User: The target is RimI, a ribosomal protein S18 acetylase from Streptoalloteichus, and the binder is a nanobody. Each chain is numbered sequentially from its first residue.
Target sequence: MSEYVIRPVQASDTDTVERMMALSDMCLGTGLGPVTRSQMLHDLADPAFAAFAACSAKDGAVLGVAEVRVLDTERYQQLVSTLPPGTLPARKDGDRLGWLGNEAVHPSHRRRGIGGRLRDVMLDWLRDRGCTAVYTLHWLSSPTSSSLPLLVAAGFTVVGVLPEYWTPTSLEAEGSRCLHCGPQCHCTAYLMHLPHL
Starting nanobody: QVQLQESGGGLVQAGGSLRLSCAVSGSGGSLYSTDWYRQAPGKQRELVASLFRYGTTNYADSVKGRFTITRDNAKNTVYLQMNSLKPEDTAVYYCHAAYISPGNIFATSDYWGQGTQVTVSS

Backbone model:
């Protein structure tokens, strides 16, 4: 039995960044996971963004990864603009919003509580920054990661159903592929909301 | 790769109208927005109008009520109708498209046209 620790990922820790991106590619699929190393390093420099890795205490292997962000005005407007009108609930006065980003747990290390701990770390990180509500996007048919039971247990509810969410991206030539559907993705995304953090 | 080609710029008298076109070729995946920016001599490039994926629009205060952004999906072409033009609208106008990163909806791949000159005379 190997223990693990969850720690923040630093841009200067190039080995952990590479292992995190490799795990994301394996679990989320090329073209459907993180975009580039350059974008990851840009995000890691943003104080409104954080990434966490679950690392084996034995050998430092990355067993799980999670990304989290505070939504400023610009990023909230980006979220709204990507959704059909009326998808989001009315924003309450004084809300400070968080976003749970990509999350992946190595398939060989599931059922060890890693996903639940990563979710809890992300929510605590947001709570420490004064966030009062949280949004996330859930990949309904993921064959390698299932966060839906953990999200429901934490109080998230579905506020939007986004069929064919990745289909336009999957139709690009060269390297895009959905781990569930193959070359042309037909998966549904759930937009999920935790109204009281 | 995504390529953007503007057309329709030129010289026009104050109070006149002009329609800019931006033909979009190629595919970047999931479209986030198509936008018009402008840059006057000695000034920073500024956002003029945005058309988002589901039809919502946004305009700079200086052009509200005078400019209209639209899209013809069949031609994959975005238009900027500019009415009641003023000398202060003189600028190079740039078409811009942003496509959503599949792994991070807050990251975009940005594509720019070469620009087209609009000159509004008194």
């Amino acid at each position: 039995m190997s223990e693990y620790v969850i720690r923040p990922v630093q841009a200067s820790d190039t080995d952990t960044v590479e292992r995190m991106m490799a795990l994301s590619d394996m679990c989320l699929g090329t073209g459907l996971g993180p975009v580039t190393r350059s974008q990851m390093l840009h995000d890691l420099a943003d104080p409104a963004f954080a990434a966490f890795a679950a690392c084996s205490a034995k050998d430092g292997a990355v067993l799980g990864v999670a990304e989290v962000r505070v939504l400023d005005t610009e990023r909230y407007q980006q979220l709204v603009s990507t959704l059909p009108p009326g998808t989001l609930p009315a924003r309450k006065d004084g809300d400070r919003l968080g976003w749970l980003g990509n999350e992946a747990v190595h398939p060989s290390h599931r059922r060890r509580g890693i996903g639940g701990r990563l979710r809890d770390v992300m929510l605590d990180w947001l709570r420490d920054r004064g966030c009062t509500a949280v949004y996330t996007l859930h990949w309904l048919s993921s064959p390698t990661s299932s966060s839906l039971p953990l999200l429901v247990a934490a109080g998230f509810t579905v506020v939007g159903v986004l069929p064919e969410y990745w289909t336009p991206t999957s139709l690009e030539a060269e390297g895009s592929r959905c781990l569930h559907c193959g070359p042309q993705c037909h998966c549904t995304a759930y937009l999920m909301h935790l109204p009281h953090l | 790769q995504v390529q953007l080609q503007e057309s329709g710029g030129g010289l026009v008298q104050a109070g006149g109208s002009l329609r800019l076109s931006c033909a979009v070729s190629g595919s970047g995946g999931s479209l986030y927005s198509t936008d018009w920016y402008r840059q006057a001599p000695g000034k920073q490039r500024e956002l003029v109008a945005s058309l988002f994926r589901y039809g919502t629009t946004n305009y700079a205060d200086s052009v509200k009520g005078r400019f209209t952004i639209t899209r013809d999906n069949a031609k994959n072409t975005v238009y900027l109708q500019m009415n009641s033009l003023k000398p202060e609208d003189t600028a190079v106008y740039y078409c811009h498209a942003a496509y959503i990163s599949p792994g991070n909806i807050f990251a975009t791949s940005d594509y720019w046209g070469q620009g087209t000159q609009v000159t509004v005379s008194s």
Every structure and binding outcome we discuss is computed by a structure prediction model; none is measured. The first round makes two CDR2 edits, F52N and Y54E. Does the binder become less sticky toward the target?

Advisor: Yes, it is predicted to be less sticky, so the starting design stays the best so far. Before the edits, binder F52 packs against target S81, and Y54 lies across T82, L83, P84 and P85. With N52 and E54 the model finds no placement it trusts. A likely reason is that a charged E54 suits that largely nonpolar patch poorly, though the pair can't be separated.

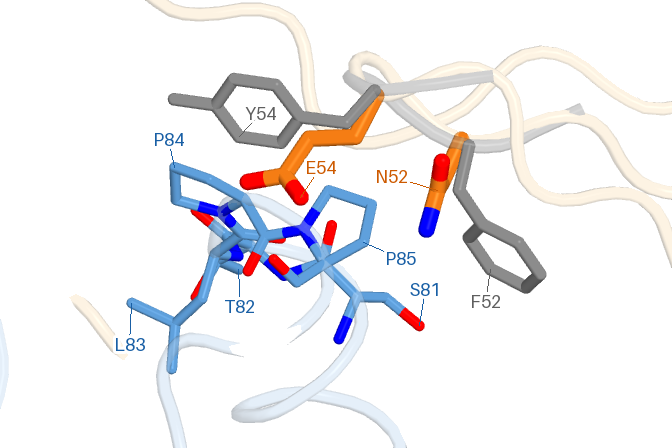
Close-up of Y54E and F52N, old side chains gray, new ones orange, and target residues S81, T82, L83, P84 and P85 blue. In every panel, a dashed line is a polar contact in that particular model; the description keeps to bonds found in a majority of the models.

User: Next come G29Y in CDR1 and S101A in CDR3. Would they disrupt binding?

Advisor: No, binding looks undisturbed in the prediction, and without a gain the starting design remains the reference. G29's backbone hydrogen bond to target E172 disappears, and Y29 finds no steady partner. A101 still rests on V35, as S101 did. Elsewhere, binder R53 gains a side-chain hydrogen bond to the backbone of Y165, while Y54 loses P85. These small gains and losses may offset one another.

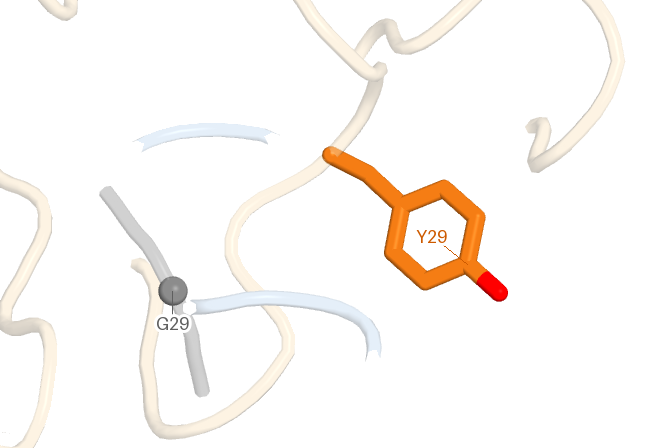
Close-up of G29Y, with no target residue close enough to be drawn.

User: How does G28R, also in CDR1, fare against the best design so far?

Advisor: About equally, by prediction, so it isn't carried forward. G28 only grazes target E172, whereas R28 lies against it. Opposite charges should suit each other, but the model shows contact without a salt bridge, which may be why little changes.

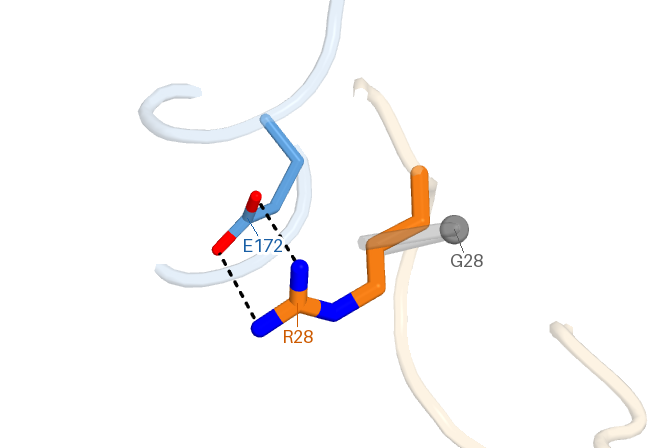
Close-up of G28R, with target residue E172 drawn.

User: Now I105F, in CDR3. Keep it or drop it?

Advisor: Drop it; predicted binding suffers. I105 sits against target L79 and W99, a greasy spot. F105 is greasy too, yet the model can't place it with confidence. Since polarity barely changes, the larger ring may simply be too big here.

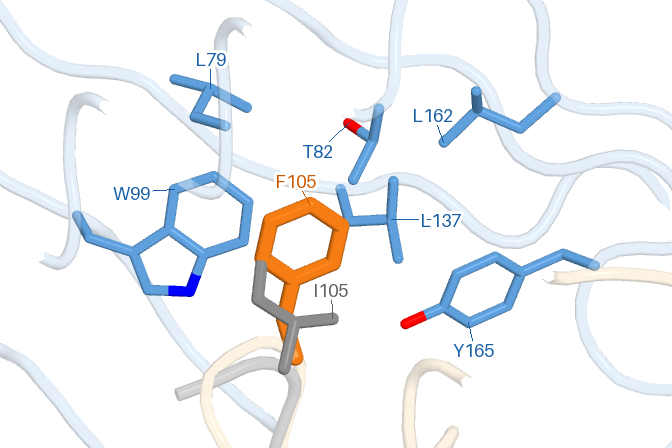
Close-up of I105F, with target residues L79, T82, W99, L137, L162 and Y165 drawn.

User: With R53K in CDR2, does the binder become less sticky?

Advisor: No, it is predicted to become stickier, and K53 joins the best design so far. The contacts hardly explain it: R53 skims S81 and T82, and K53 skims only S81. The one listed gain is distant, with binder S27 now resting on E172. The positive charge is kept.

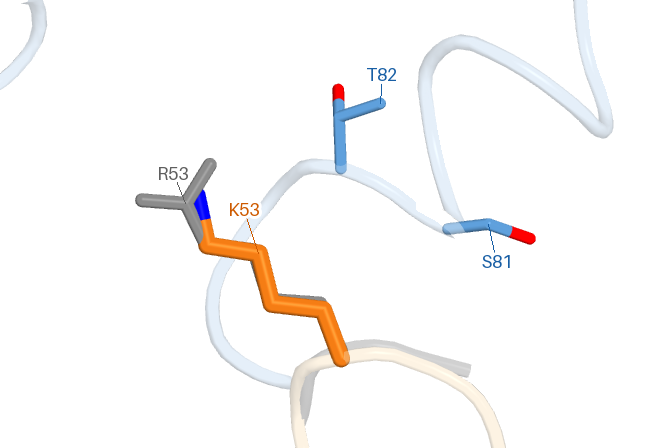
Close-up of R53K, with target residues S81 and T82 drawn.

User: Would F106Y, in CDR3, disrupt binding?

Advisor: Yes, badly, according to the prediction, so F106 stays. Its ring packs among target R69, L71, R75, Q78 and W99. Y106 keeps the ring but adds a hydroxyl, and no trusted placement results. Presumably this enclosed spot has no good place for the extra polar group.

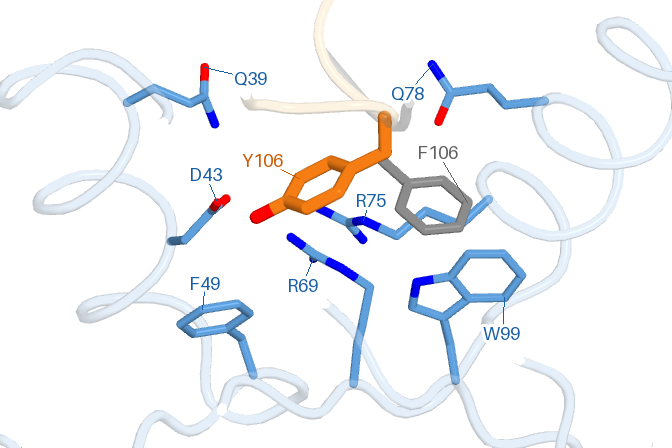
Close-up of F106Y, with target residues Q39, D43, F49, R69, R75, Q78 and W99 drawn.

User: How does F106Y fare when I100V, another CDR3 edit, comes with it?

Advisor: Much worse than the best design so far, again by prediction, and neither edit is kept. I100 packs on target T82, and V100 is a slightly smaller nonpolar replacement. Neither new side chain gets a reliable position. F106Y alone already produces a large loss, so this round says little about I100V.

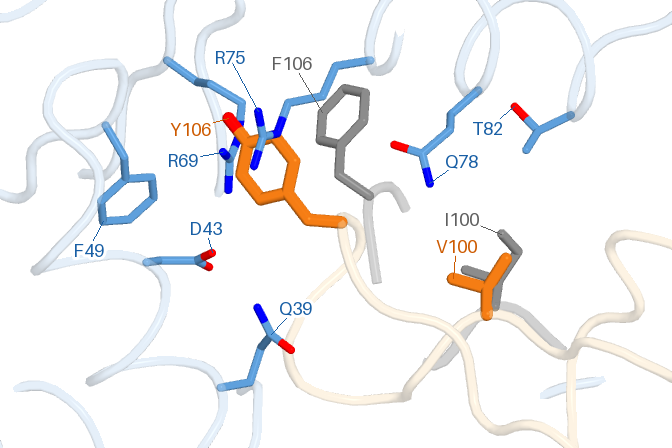
Close-up of F106Y and I100V, with target residues Q39, D43, F49, R69, R75, Q78 and T82 drawn.

User: The next round pairs G29Q with I105K. Keep or drop?

Advisor: Drop it; the predicted loss is large. G29 lightly touches target P168, T169 and E172, while I105 packs on W99. Neither replacement is placed with confidence. Putting a lysine's charge where a greasy side chain meets W99 is a plausible cause, but G29Q could contribute.

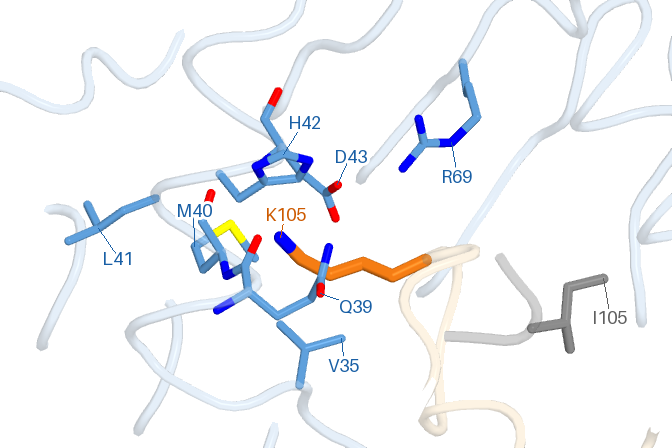
Close-up of I105K, with target residues V35, Q39, M40, L41, H42, D43 and R69 drawn.

User: And Y54F with I105S: less sticky?

Advisor: Yes, far less sticky in the prediction, so both original residues stay. Y54 covers T82, L83, P84 and P85, and I105 covers W99. The model commits to neither new side chain. S105 is small and polar, a poor stand-in for isoleucine, but the loss of Y54's hydroxyl can't be ruled out as a factor.

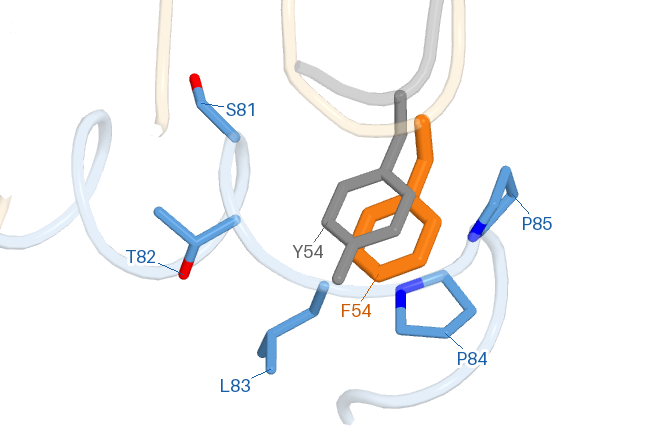
Close-up of Y54F, with target residues S81, T82, L83, P84 and P85 drawn.

User: Would S27G, in CDR1, disrupt binding?

Advisor: Yes, it is predicted to weaken it, and S27 is retained. S27 rests on target E172. Glycine has no side chain to do that, which may account for the loss, though the model gives no dependable view of the variant.

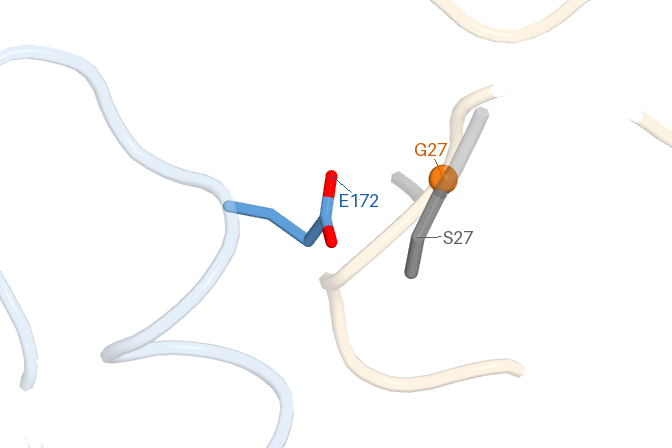
Close-up of S27G, with target residue E172 drawn.

User: How does the pair Y32R and Y54Q fare, one edit in CDR1 and one in CDR2?

Advisor: Much worse, by prediction, so both tyrosines remain. Y32 packs on target Q78, S81 and T82, next to the stretch from T82 to P85 that Y54 covers. Both edits remove an aromatic ring, and no trusted arrangement replaces those contacts. The two effects can't be told apart.

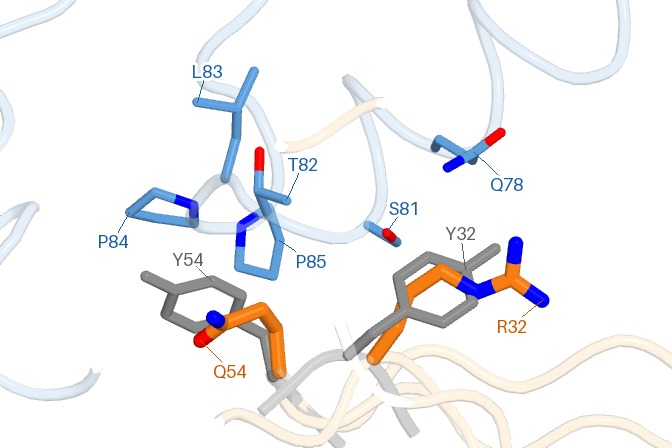
Close-up of Y54Q and Y32R, with target residues Q78, S81, T82, L83, P84 and P85 drawn.

User: Now S30T in CDR1 with G103R in CDR3. Keep or drop?

Advisor: Keep both; predicted binding improves, and they enter the best design so far. T30 still only brushes the target. G103 makes backbone hydrogen bonds to G33 and N102; R103 keeps the one to N102, packs on S24, D25, P34 and V35, and forms a salt bridge with D25. That charge pairing may help, but the edits are untested separately.

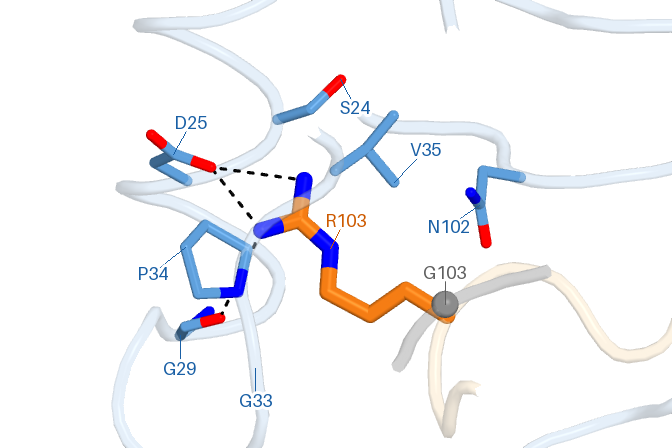
Close-up of G103R, with target residues S24, D25, G29, G33, P34, V35 and N102 drawn.

User: With Y32L and I105V, does the binder become less sticky?

Advisor: No, the prediction has it equally sticky, so the edits aren't adopted. L32 keeps Q78 but gives up S81 and T82. V105 stays on W99, loses L79 and gains a backbone hydrogen bond to Q78. Both replacements remain nonpolar, which may be why the pair is tolerated.

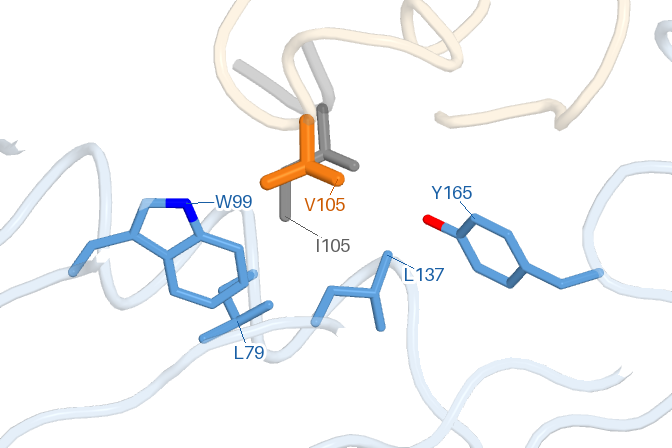
Close-up of I105V, with target residues L79, W99, L137 and Y165 drawn.

User: Would K53R, restoring the original CDR2 arginine, and P102K in CDR3 disrupt binding?

Advisor: No, they are predicted to enhance it greatly, and both are carried forward. K53 merely skims S81, whereas R53 hydrogen-bonds to the backbone of E164 and Y165. K102 still packs on L32 and W166, adds W139, and forms a backbone hydrogen bond with L32. The binder also shifts, and T30 now bonds to W166's backbone. More polar contacts may help, but no single edit earns the credit.

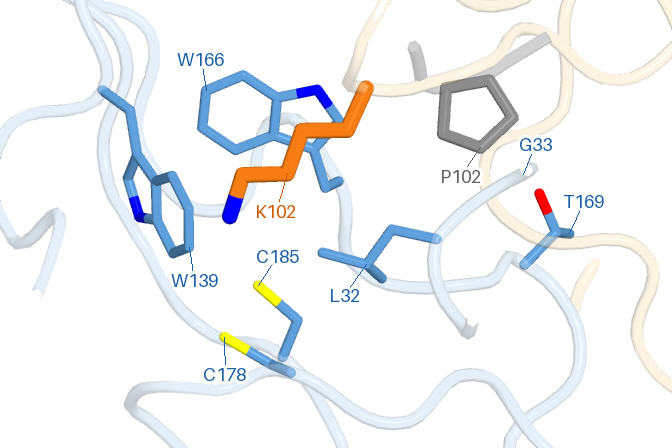
Close-up of P102K, with target residues L32, G33, W139, W166, T169, C178 and C185 drawn.

User: How do T30I and R103G together compare with the best design so far?

Advisor: About equally in the prediction, so T30 and R103 stay. I30 still packs on W166 but loses the hydrogen bond to its backbone. G103 gives up the salt bridge with D25 and the packing on S24, L28 and V35. I105 picks up L137, though the contacts don't really explain why so much can go at so little cost.

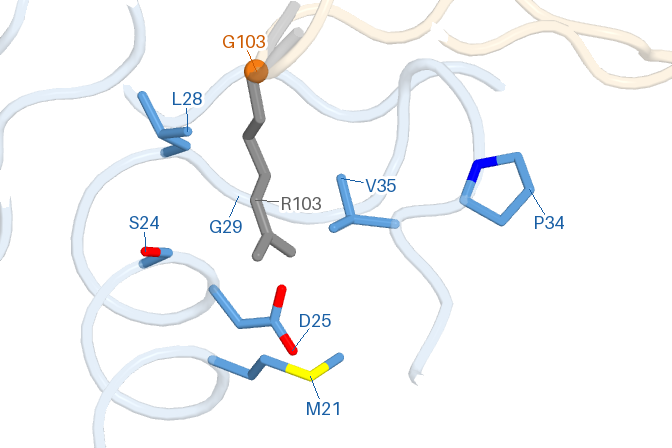
Close-up of R103G, with target residues M21, S24, D25, L28, G29, P34 and V35 drawn.

User: I105L with F106Y: keep or drop?

Advisor: Drop them; predicted binding suffers heavily. I105 packs on W99, and F106 on R69, L71, R75, Q78, L79 and W99. Neither replacement is placed reliably. The tyrosine's added polarity is the likelier problem, since F106Y also fails alone; I105L remains unjudged.

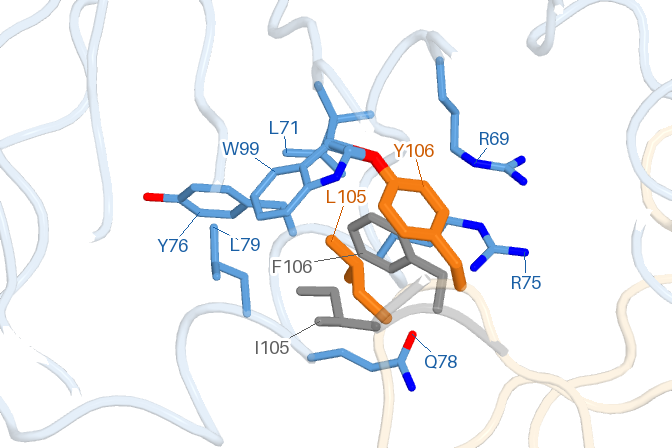
Close-up of F106Y and I105L, with target residues R69, L71, R75, Y76, Q78, L79 and W99 drawn.

User: Does the binder become less sticky with G29N and N104Q?

Advisor: Yes, far less sticky by prediction, and neither is adopted. N104 in CDR3 hydrogen-bonds to target D43; the longer Q104 only grazes E67 and N102. N29 finds no steady contact. The binder shifts, and T30 leaves W166. Losing the D43 bond may matter, but the edits are confounded.

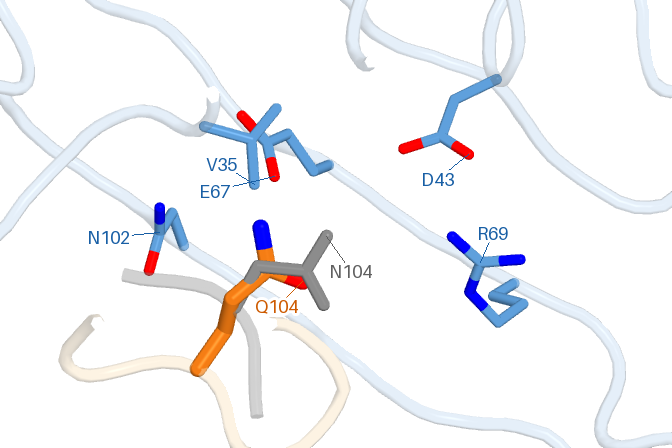
Close-up of N104Q, with target residues V35, D43, E67, R69 and N102 drawn.

User: Would S101T, in CDR3, disrupt binding?

Advisor: Yes, severely, in the prediction, so S101 stays. It packs on G33 and hydrogen-bonds to its backbone. T101 only brushes G31 and T169, and the binder shifts, costing T30 its W166 contacts. Threonine keeps the hydroxyl, so its extra bulk is the likely trouble.

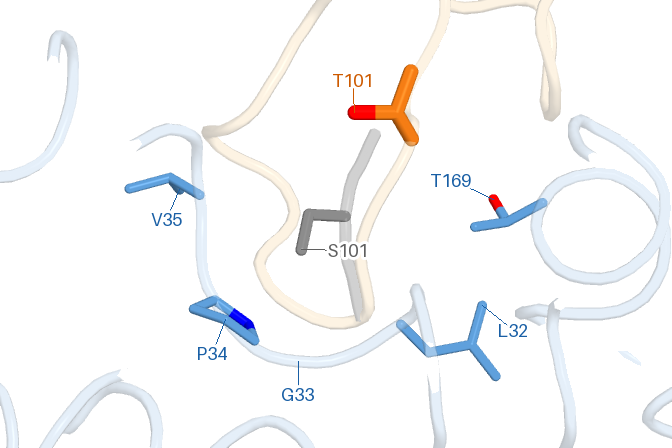
Close-up of S101T, with target residues L32, G33, P34, V35 and T169 drawn.

User: Which design finishes best?

Advisor: The one carrying S30T, P102K and G103R, with R53 back as it began. It is predicted to bind far better than the start, though its modelled interface is only moderately certain.
Final nanobody: QVQLQESGGGLVQAGGSLRLSCAVSGSGGTLYSTDWYRQAPGKQRELVASLFRYGTTNYADSVKGRFTITRDNAKNTVYLQMNSLKPEDTAVYYCHAAYISKRNIFATSDYWGQGTQVTVSS

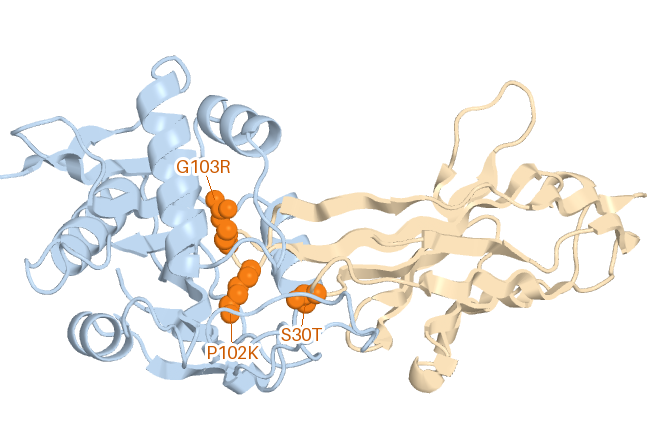
The whole final complex, target pale blue and binder pale orange, with the side chains that differ from the start as orange spheres.

User: So what does this target want from a binder?

Advisor: The predictions favor a greasy CDR3 anchor. Position 106 wants phenylalanine among R69, L71, R75, Q78 and W99; avoid tyrosine. Beside it, 105 wants a mid-sized nonpolar side chain: isoleucine serves, valine is tolerated alongside Y32L, and phenylalanine is worse. Lysine and serine appear only in losing pairs, but are poor bets.

Keep 101 small. Serine reaches G33, threonine is costly, and alanine passes only in the starting context, alongside G29Y. Asparagine at 104 is the safer choice for D43, though glutamine is tested only with G29N.

Around T82 to P85, Y54 is worth keeping; all its replacements lose, but always in pairs. Y32 is more flexible, since leucine passes with I105V.

Toward W166, R53 and K102 look valuable together. Lysine at 53 does better in the starting design, so that preference depends on context. R103 can pair with D25, yet reverting it alongside T30I costs little. Near E172, keep S27 rather than glycine; R28 adds no clear benefit.